Tuning a minibinder against bacteriophage Gp15

The starting design, a 71-residue minibinder, sat with its second helix against a largely helical, hydrophobic patch of bacteriophage Gp15 protein.

Target: MADILLEPLPTEWEGRAIDPDFRPMVWLSNQYQRKREKKDTLAFAQEAFRRFYREPIPPQLAPEAYESLLRFYHGADPPGRSGGKGSGSGELAMDFACDADYLTAAFQQAYRIDLTAERIHWWRFLALLRGLPEETTMAKIMSWRTMDTSGMEGRQRQQYEDLKETFALPKELRHTRTAVTVADHNAAFLQRLRHGDDEEVSAPNG

Starting binder: MKKKEVGFPIKTKEEVLDYLDEIYDKYKDPFVLVAFVAFLDWNEEISEESKKLLEEALEEYLEKLEKRKEE

That helix laid Phe31, Phe36, Phe39 and Trp42 on the target, while the third helix reached the target's Leu42 and Lys38. All structures and outcomes here were computed, not measured. Each round's swaps were made in the best binder so far, called the reference.

The first round changed proline 30 to valine, and predicted binding deteriorated. The proline had grazed the target's Arg194, while valine grazed its Leu190. Such faint contacts explained little, though proline may have helped shape the start of the second helix.

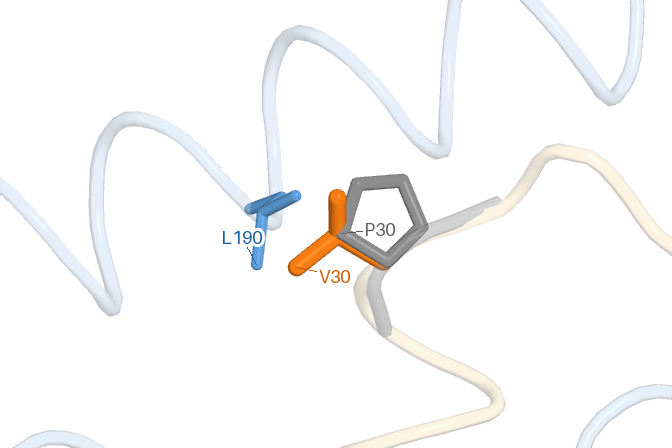
Proline 30 to valine near target Leu190, with the old binder overlaid on the new pose (old side chain gray, new orange, target blue). Here and below, any dashes link polar atoms that lie close in one sampled model; the text counts only contacts that most of the models share.

With phenylalanine 31 swapped to valine, the variant was predicted to bind far worse than the reference. The ring had touched the target's Ala45, Phe49, Tyr66 and Leu193, but valine kept only Tyr66. It was probably too short to fill that space.

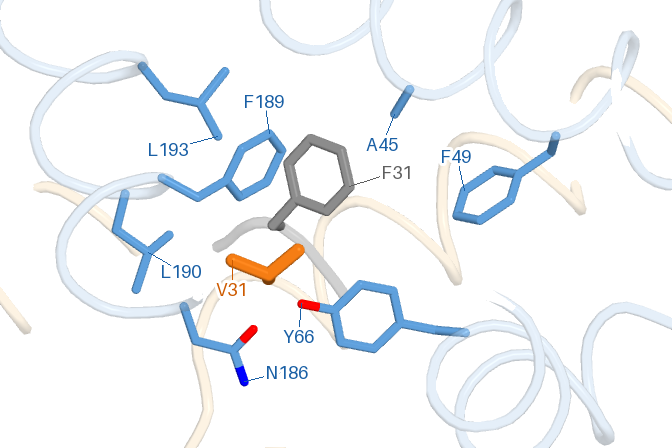
Phenylalanine 31 to valine among target Ala45, Phe49, Tyr66 and Leu193.

Swapping glycine 7 to asparagine and phenylalanine 36 to alanine yielded a binder expected to grip less firmly. Position 7 had no lasting contact either way. Phe36 had covered the target's Pro59, Gln60, Ala62 and Pro63, whereas alanine only brushed Pro59 and Ala62. Lost packing was the likelier cause, though the swaps were not separated.

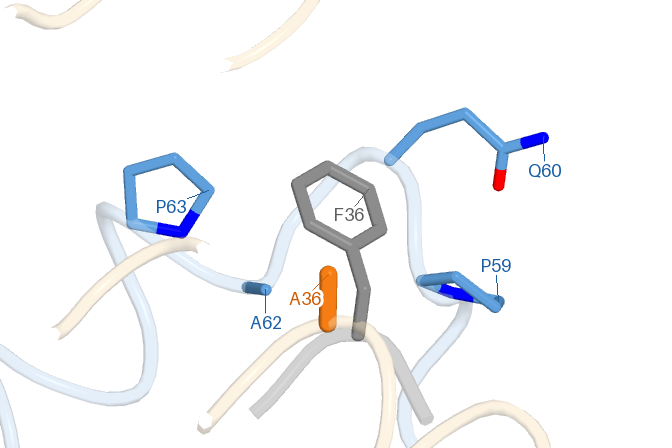
Phenylalanine 36 to alanine beside target Pro59, Gln60, Ala62 and Pro63.

Following tryptophan 42 to glutamate, predicted affinity fell sharply. Tryptophan had spread across the target's Phe49, Arg50, Tyr53, Glu55 and Pro56; glutamate met only its Gln46. A charged group was presumably a poor cover for the target's aromatic rings.

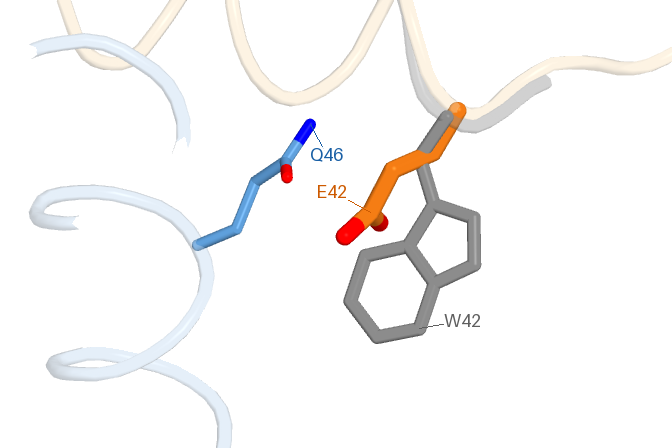
Tryptophan 42 to glutamate near target Gln46, with the old binder overlaid on the new pose.

The takeaway for glutamate 55 to aspartate plus leucine 58 to aspartate was a large drop in predicted binding. Both original side chains had rested on the target's Leu42, and the variant could not be placed reliably. Two short, charged residues probably made poor neighbors for a leucine.

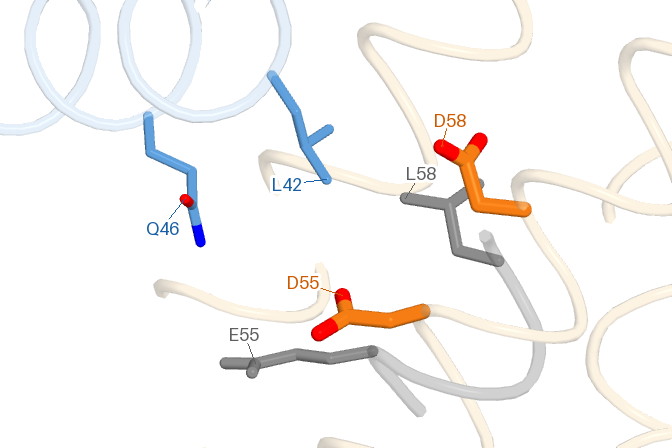
Glutamate 55 and leucine 58, each to aspartate, near target Leu42 and Gln46.

Next to the reference, the tryptophan 42 to serine variant bound far worse in the model. No dependable binding arrangement emerged. Serine is uncharged, so charge was apparently not the whole problem at this position; losing nonpolar bulk against the target's Phe49 likely mattered too.

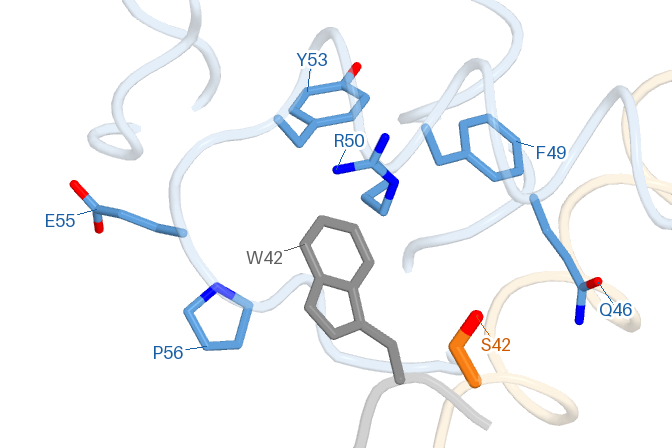
Tryptophan 42 to serine by target Phe49, Arg50 and Tyr53.

Lysine 2 to serine, combined with tryptophan 42 to glutamate, gave a much weaker predicted grip. Lys2 had made no stable contact, and the variant's placement was uncertain. The glutamate had already been costly alone, and the serine did not rescue it.

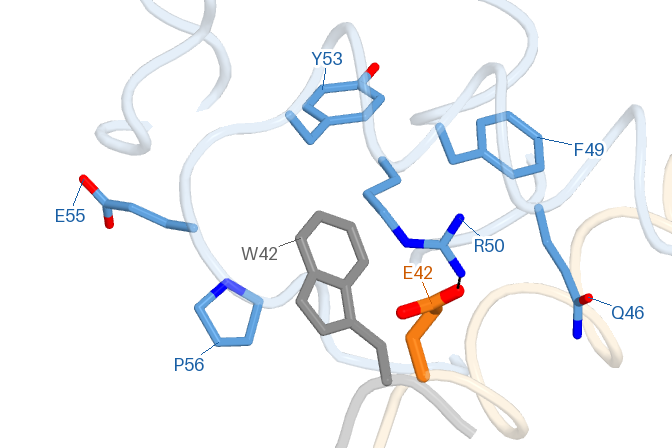
Tryptophan 42 to glutamate by target Phe49, Arg50 and Tyr53.

After leucine 58 to asparagine, computed affinity decreased steeply. The leucine had lain against the target's Leu42, and without it the model found no convincing fit. This single swap suggested that position 58 needed a hydrophobic side chain, whether for that contact or for the binder's own fold.

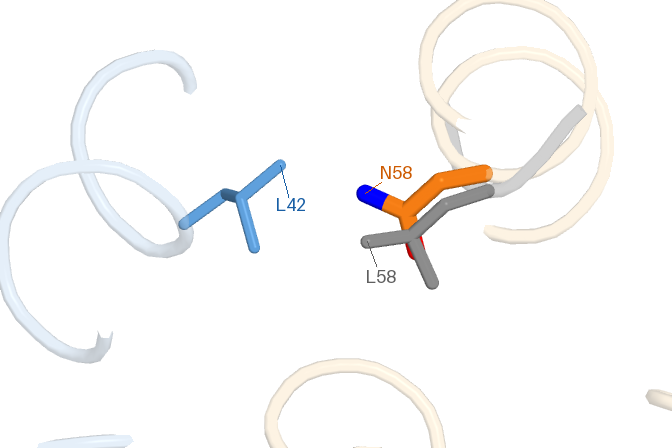
Leucine 58 to asparagine beside target Leu42, with the variant overlaid on the earlier pose.

For phenylalanine 39 to proline, predicted binding deteriorated badly. The ring had nestled among the target's Phe49, Tyr53, Ile57, Pro59, Ala62 and Ala65, while the variant had no trustworthy placement. Proline lacks the backbone NH that a helix uses for hydrogen bonding, so it may have distorted the helix as well as vacating the pocket.

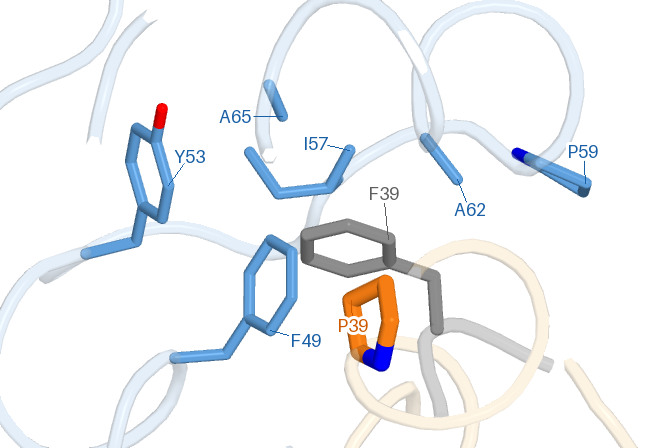
Phenylalanine 39 to proline among target Phe49, Tyr53, Ile57 and Pro59.

The lysine 69 to glutamate variant was predicted to bind better than the reference. Lysine had no persistent partner, whereas glutamate just reached the target's Arg194. A negative charge near that arginine plausibly helped, although the contact was too light to call a salt bridge. This variant became the reference.

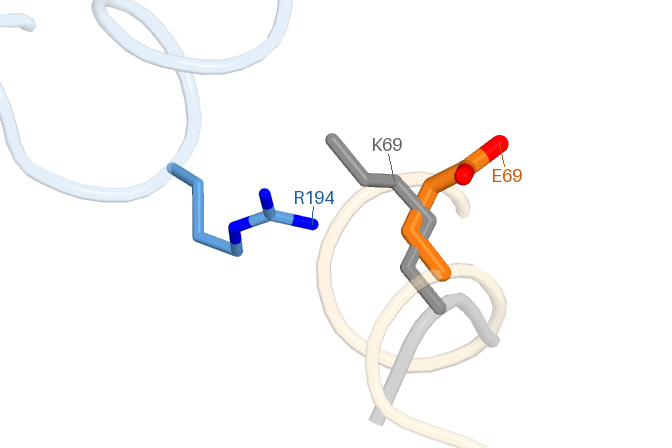
Lysine 69 to glutamate near target Arg194, with the old binder overlaid on the new pose.

Isoleucine 23 to leucine, together with leucine 54 to alanine, yielded a firmer predicted grip. Leu23 gained a light touch on the target's Pro63, and position 54 stayed off the interface. Elsewhere, the binder's Phe31 picked up target Thr41 and its Ala38 picked up target Ala45, while its Phe36 lost target Ala62 and Pro63. The helices may have settled differently, but neither swap could be credited alone. Both joined Glu69 in the reference.

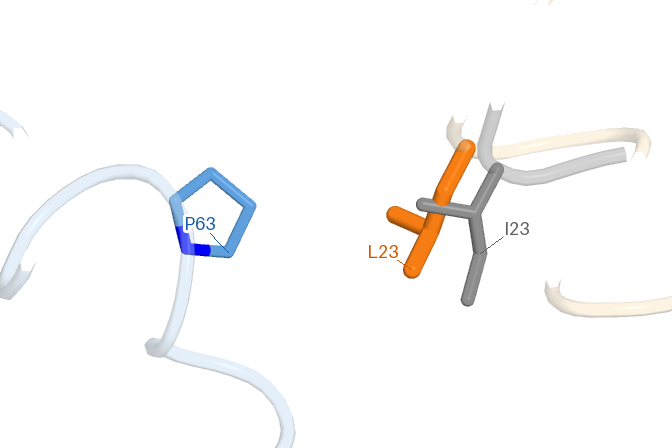
Isoleucine 23 to leucine beside target Pro63.

With phenylalanine 36 changed to methionine, predicted affinity decreased. Phenylalanine had been resting on the target's Pro59; methionine kept that and added Ala62, so the contacts did not account for the loss. Perhaps a flat ring suited the proline better than a flexible chain did.

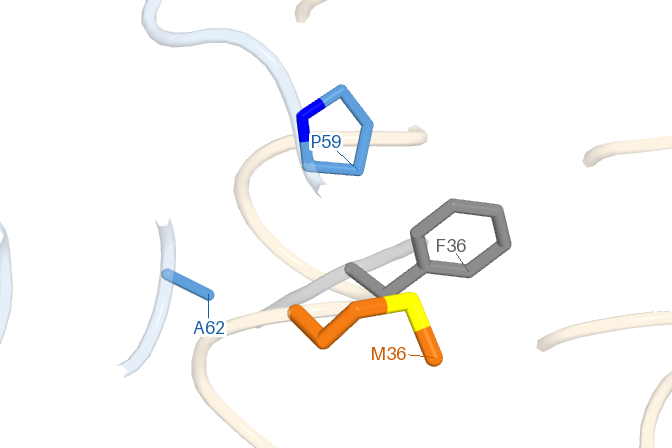
Phenylalanine 36 to methionine against target Pro59 and Ala62.

When aspartate 41 went to alanine and alanine 54 went back to leucine, modelled binding deteriorated greatly. Asp41 had hydrogen-bonded to the target's Gln46, which alanine merely skimmed. Leu54 made no lasting target contact, but the binder's Phe31 lost target Thr41. The missing hydrogen bond, the restored bulk or both could have been responsible.

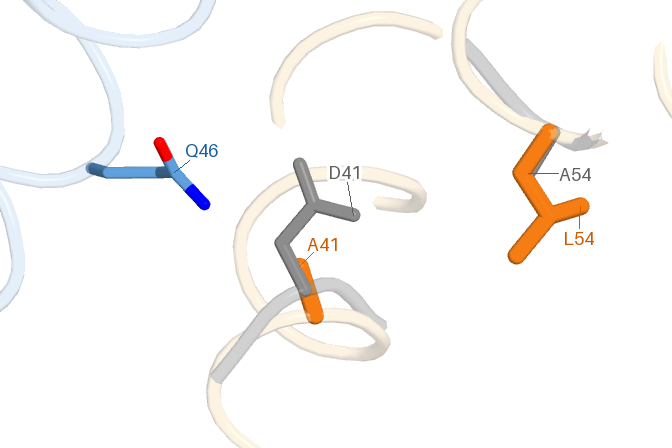
Aspartate 41 to alanine and alanine 54 to leucine, shown with target Gln46 and the old binder overlaid on the new pose.

A variant carrying phenylalanine 31 to threonine and glutamate 55 to valine was expected to bind worse than the reference. Threonine gave up the target's Thr41, Phe44 and Ala45, kept Tyr66, and met Phe189 and Leu193. Val55 still leaned on the target's Leu42, but the binder's Val32 and Ala38 each lost a partner. Shrinking position 31 again looked costly, though the second swap may have contributed.

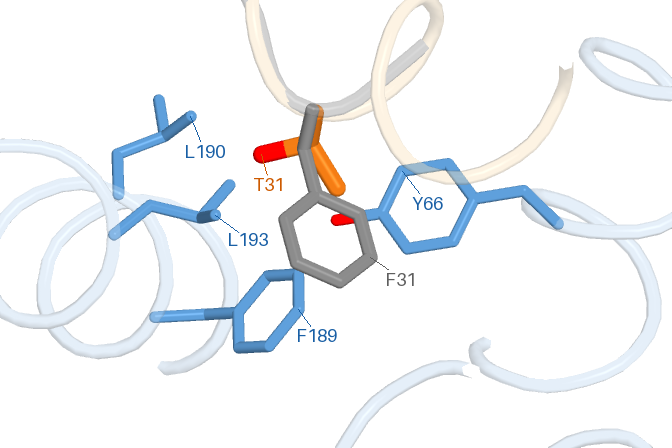
Phenylalanine 31 to threonine near target Tyr66, Phe189 and Leu193, with the old binder overlaid on the new pose.

Methionine 1 to glutamine, paired with phenylalanine 39 to methionine, gave a binder predicted to grip about as firmly. Position 1 lost a glancing touch on the target's Gln60. Met39 let go of the target's Tyr53 and Ala65 but held its Phe49, Ile57, Pro59 and Ala62. A long, helix-friendly hydrophobic side chain apparently sufficed. The reference stayed unchanged.

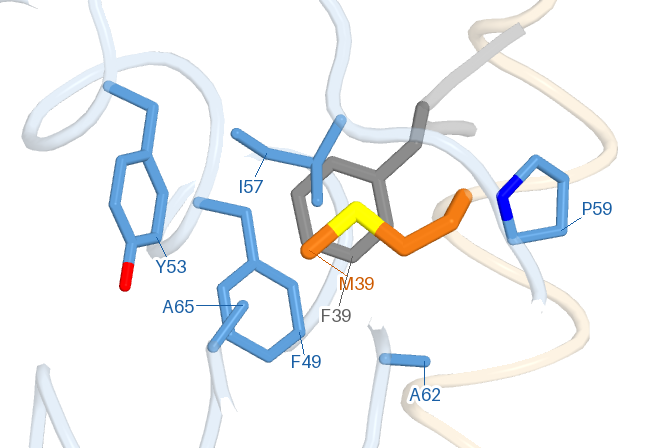
Phenylalanine 39 to methionine among target Phe49, Ile57, Pro59 and Ala62.

Following tryptophan 42 to methionine, predicted affinity was roughly maintained. Methionine kept the target's Phe49 and Arg50 while giving up its Tyr53, Glu55 and Pro56. Set beside glutamate and serine, this suggested that nonpolar cover over Phe49 mattered more than tryptophan's full reach. The swap was not carried forward.

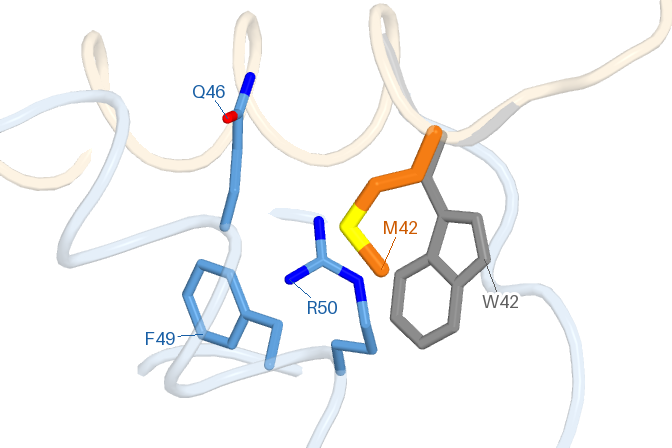
Tryptophan 42 to methionine near target Gln46, Phe49 and Arg50, with the old binder overlaid on the new pose.

The best design overall carried isoleucine 23 to leucine, leucine 54 to alanine and lysine 69 to glutamate. It was predicted to bind far better than the start, with a confidently modelled interface.

Final binder: MKKKEVGFPIKTKEEVLDYLDELYDKYKDPFVLVAFVAFLDWNEEISEESKKLAEEALEEYLEKLEKREEE

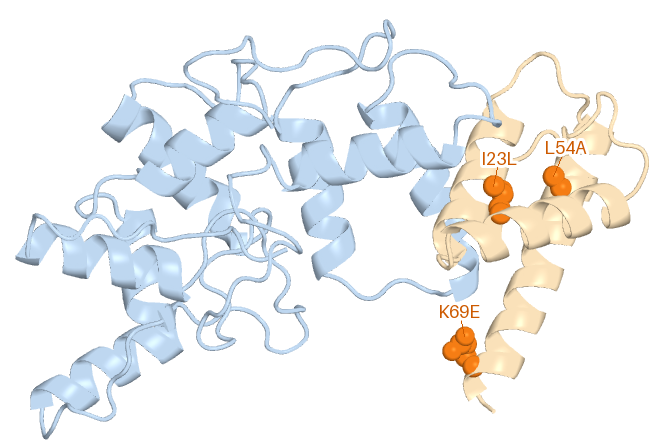
The final complex, with the target pale blue, the binder pale orange and the changed side chains as orange spheres.

For this target, the predictions favored an intact binder helix presenting large hydrophobic side chains around the target's Phe49, Pro59 and Tyr66. On the binder, that meant phenylalanine at 31 and 36, phenylalanine or methionine at 39, and tryptophan or methionine at 42, supported by Leu58 near the target's Leu42. At the edges, they favored keeping Asp41 by the target's Gln46, placing Glu69 near its Arg194, and pairing Leu23 with Ala54. The binder's Glu66 kept a salt bridge to target Lys38 but was never varied. The choices to avoid were small side chains at 31 and 36, small or charged polar ones at 42 and 58, valine at 30, and proline at 39.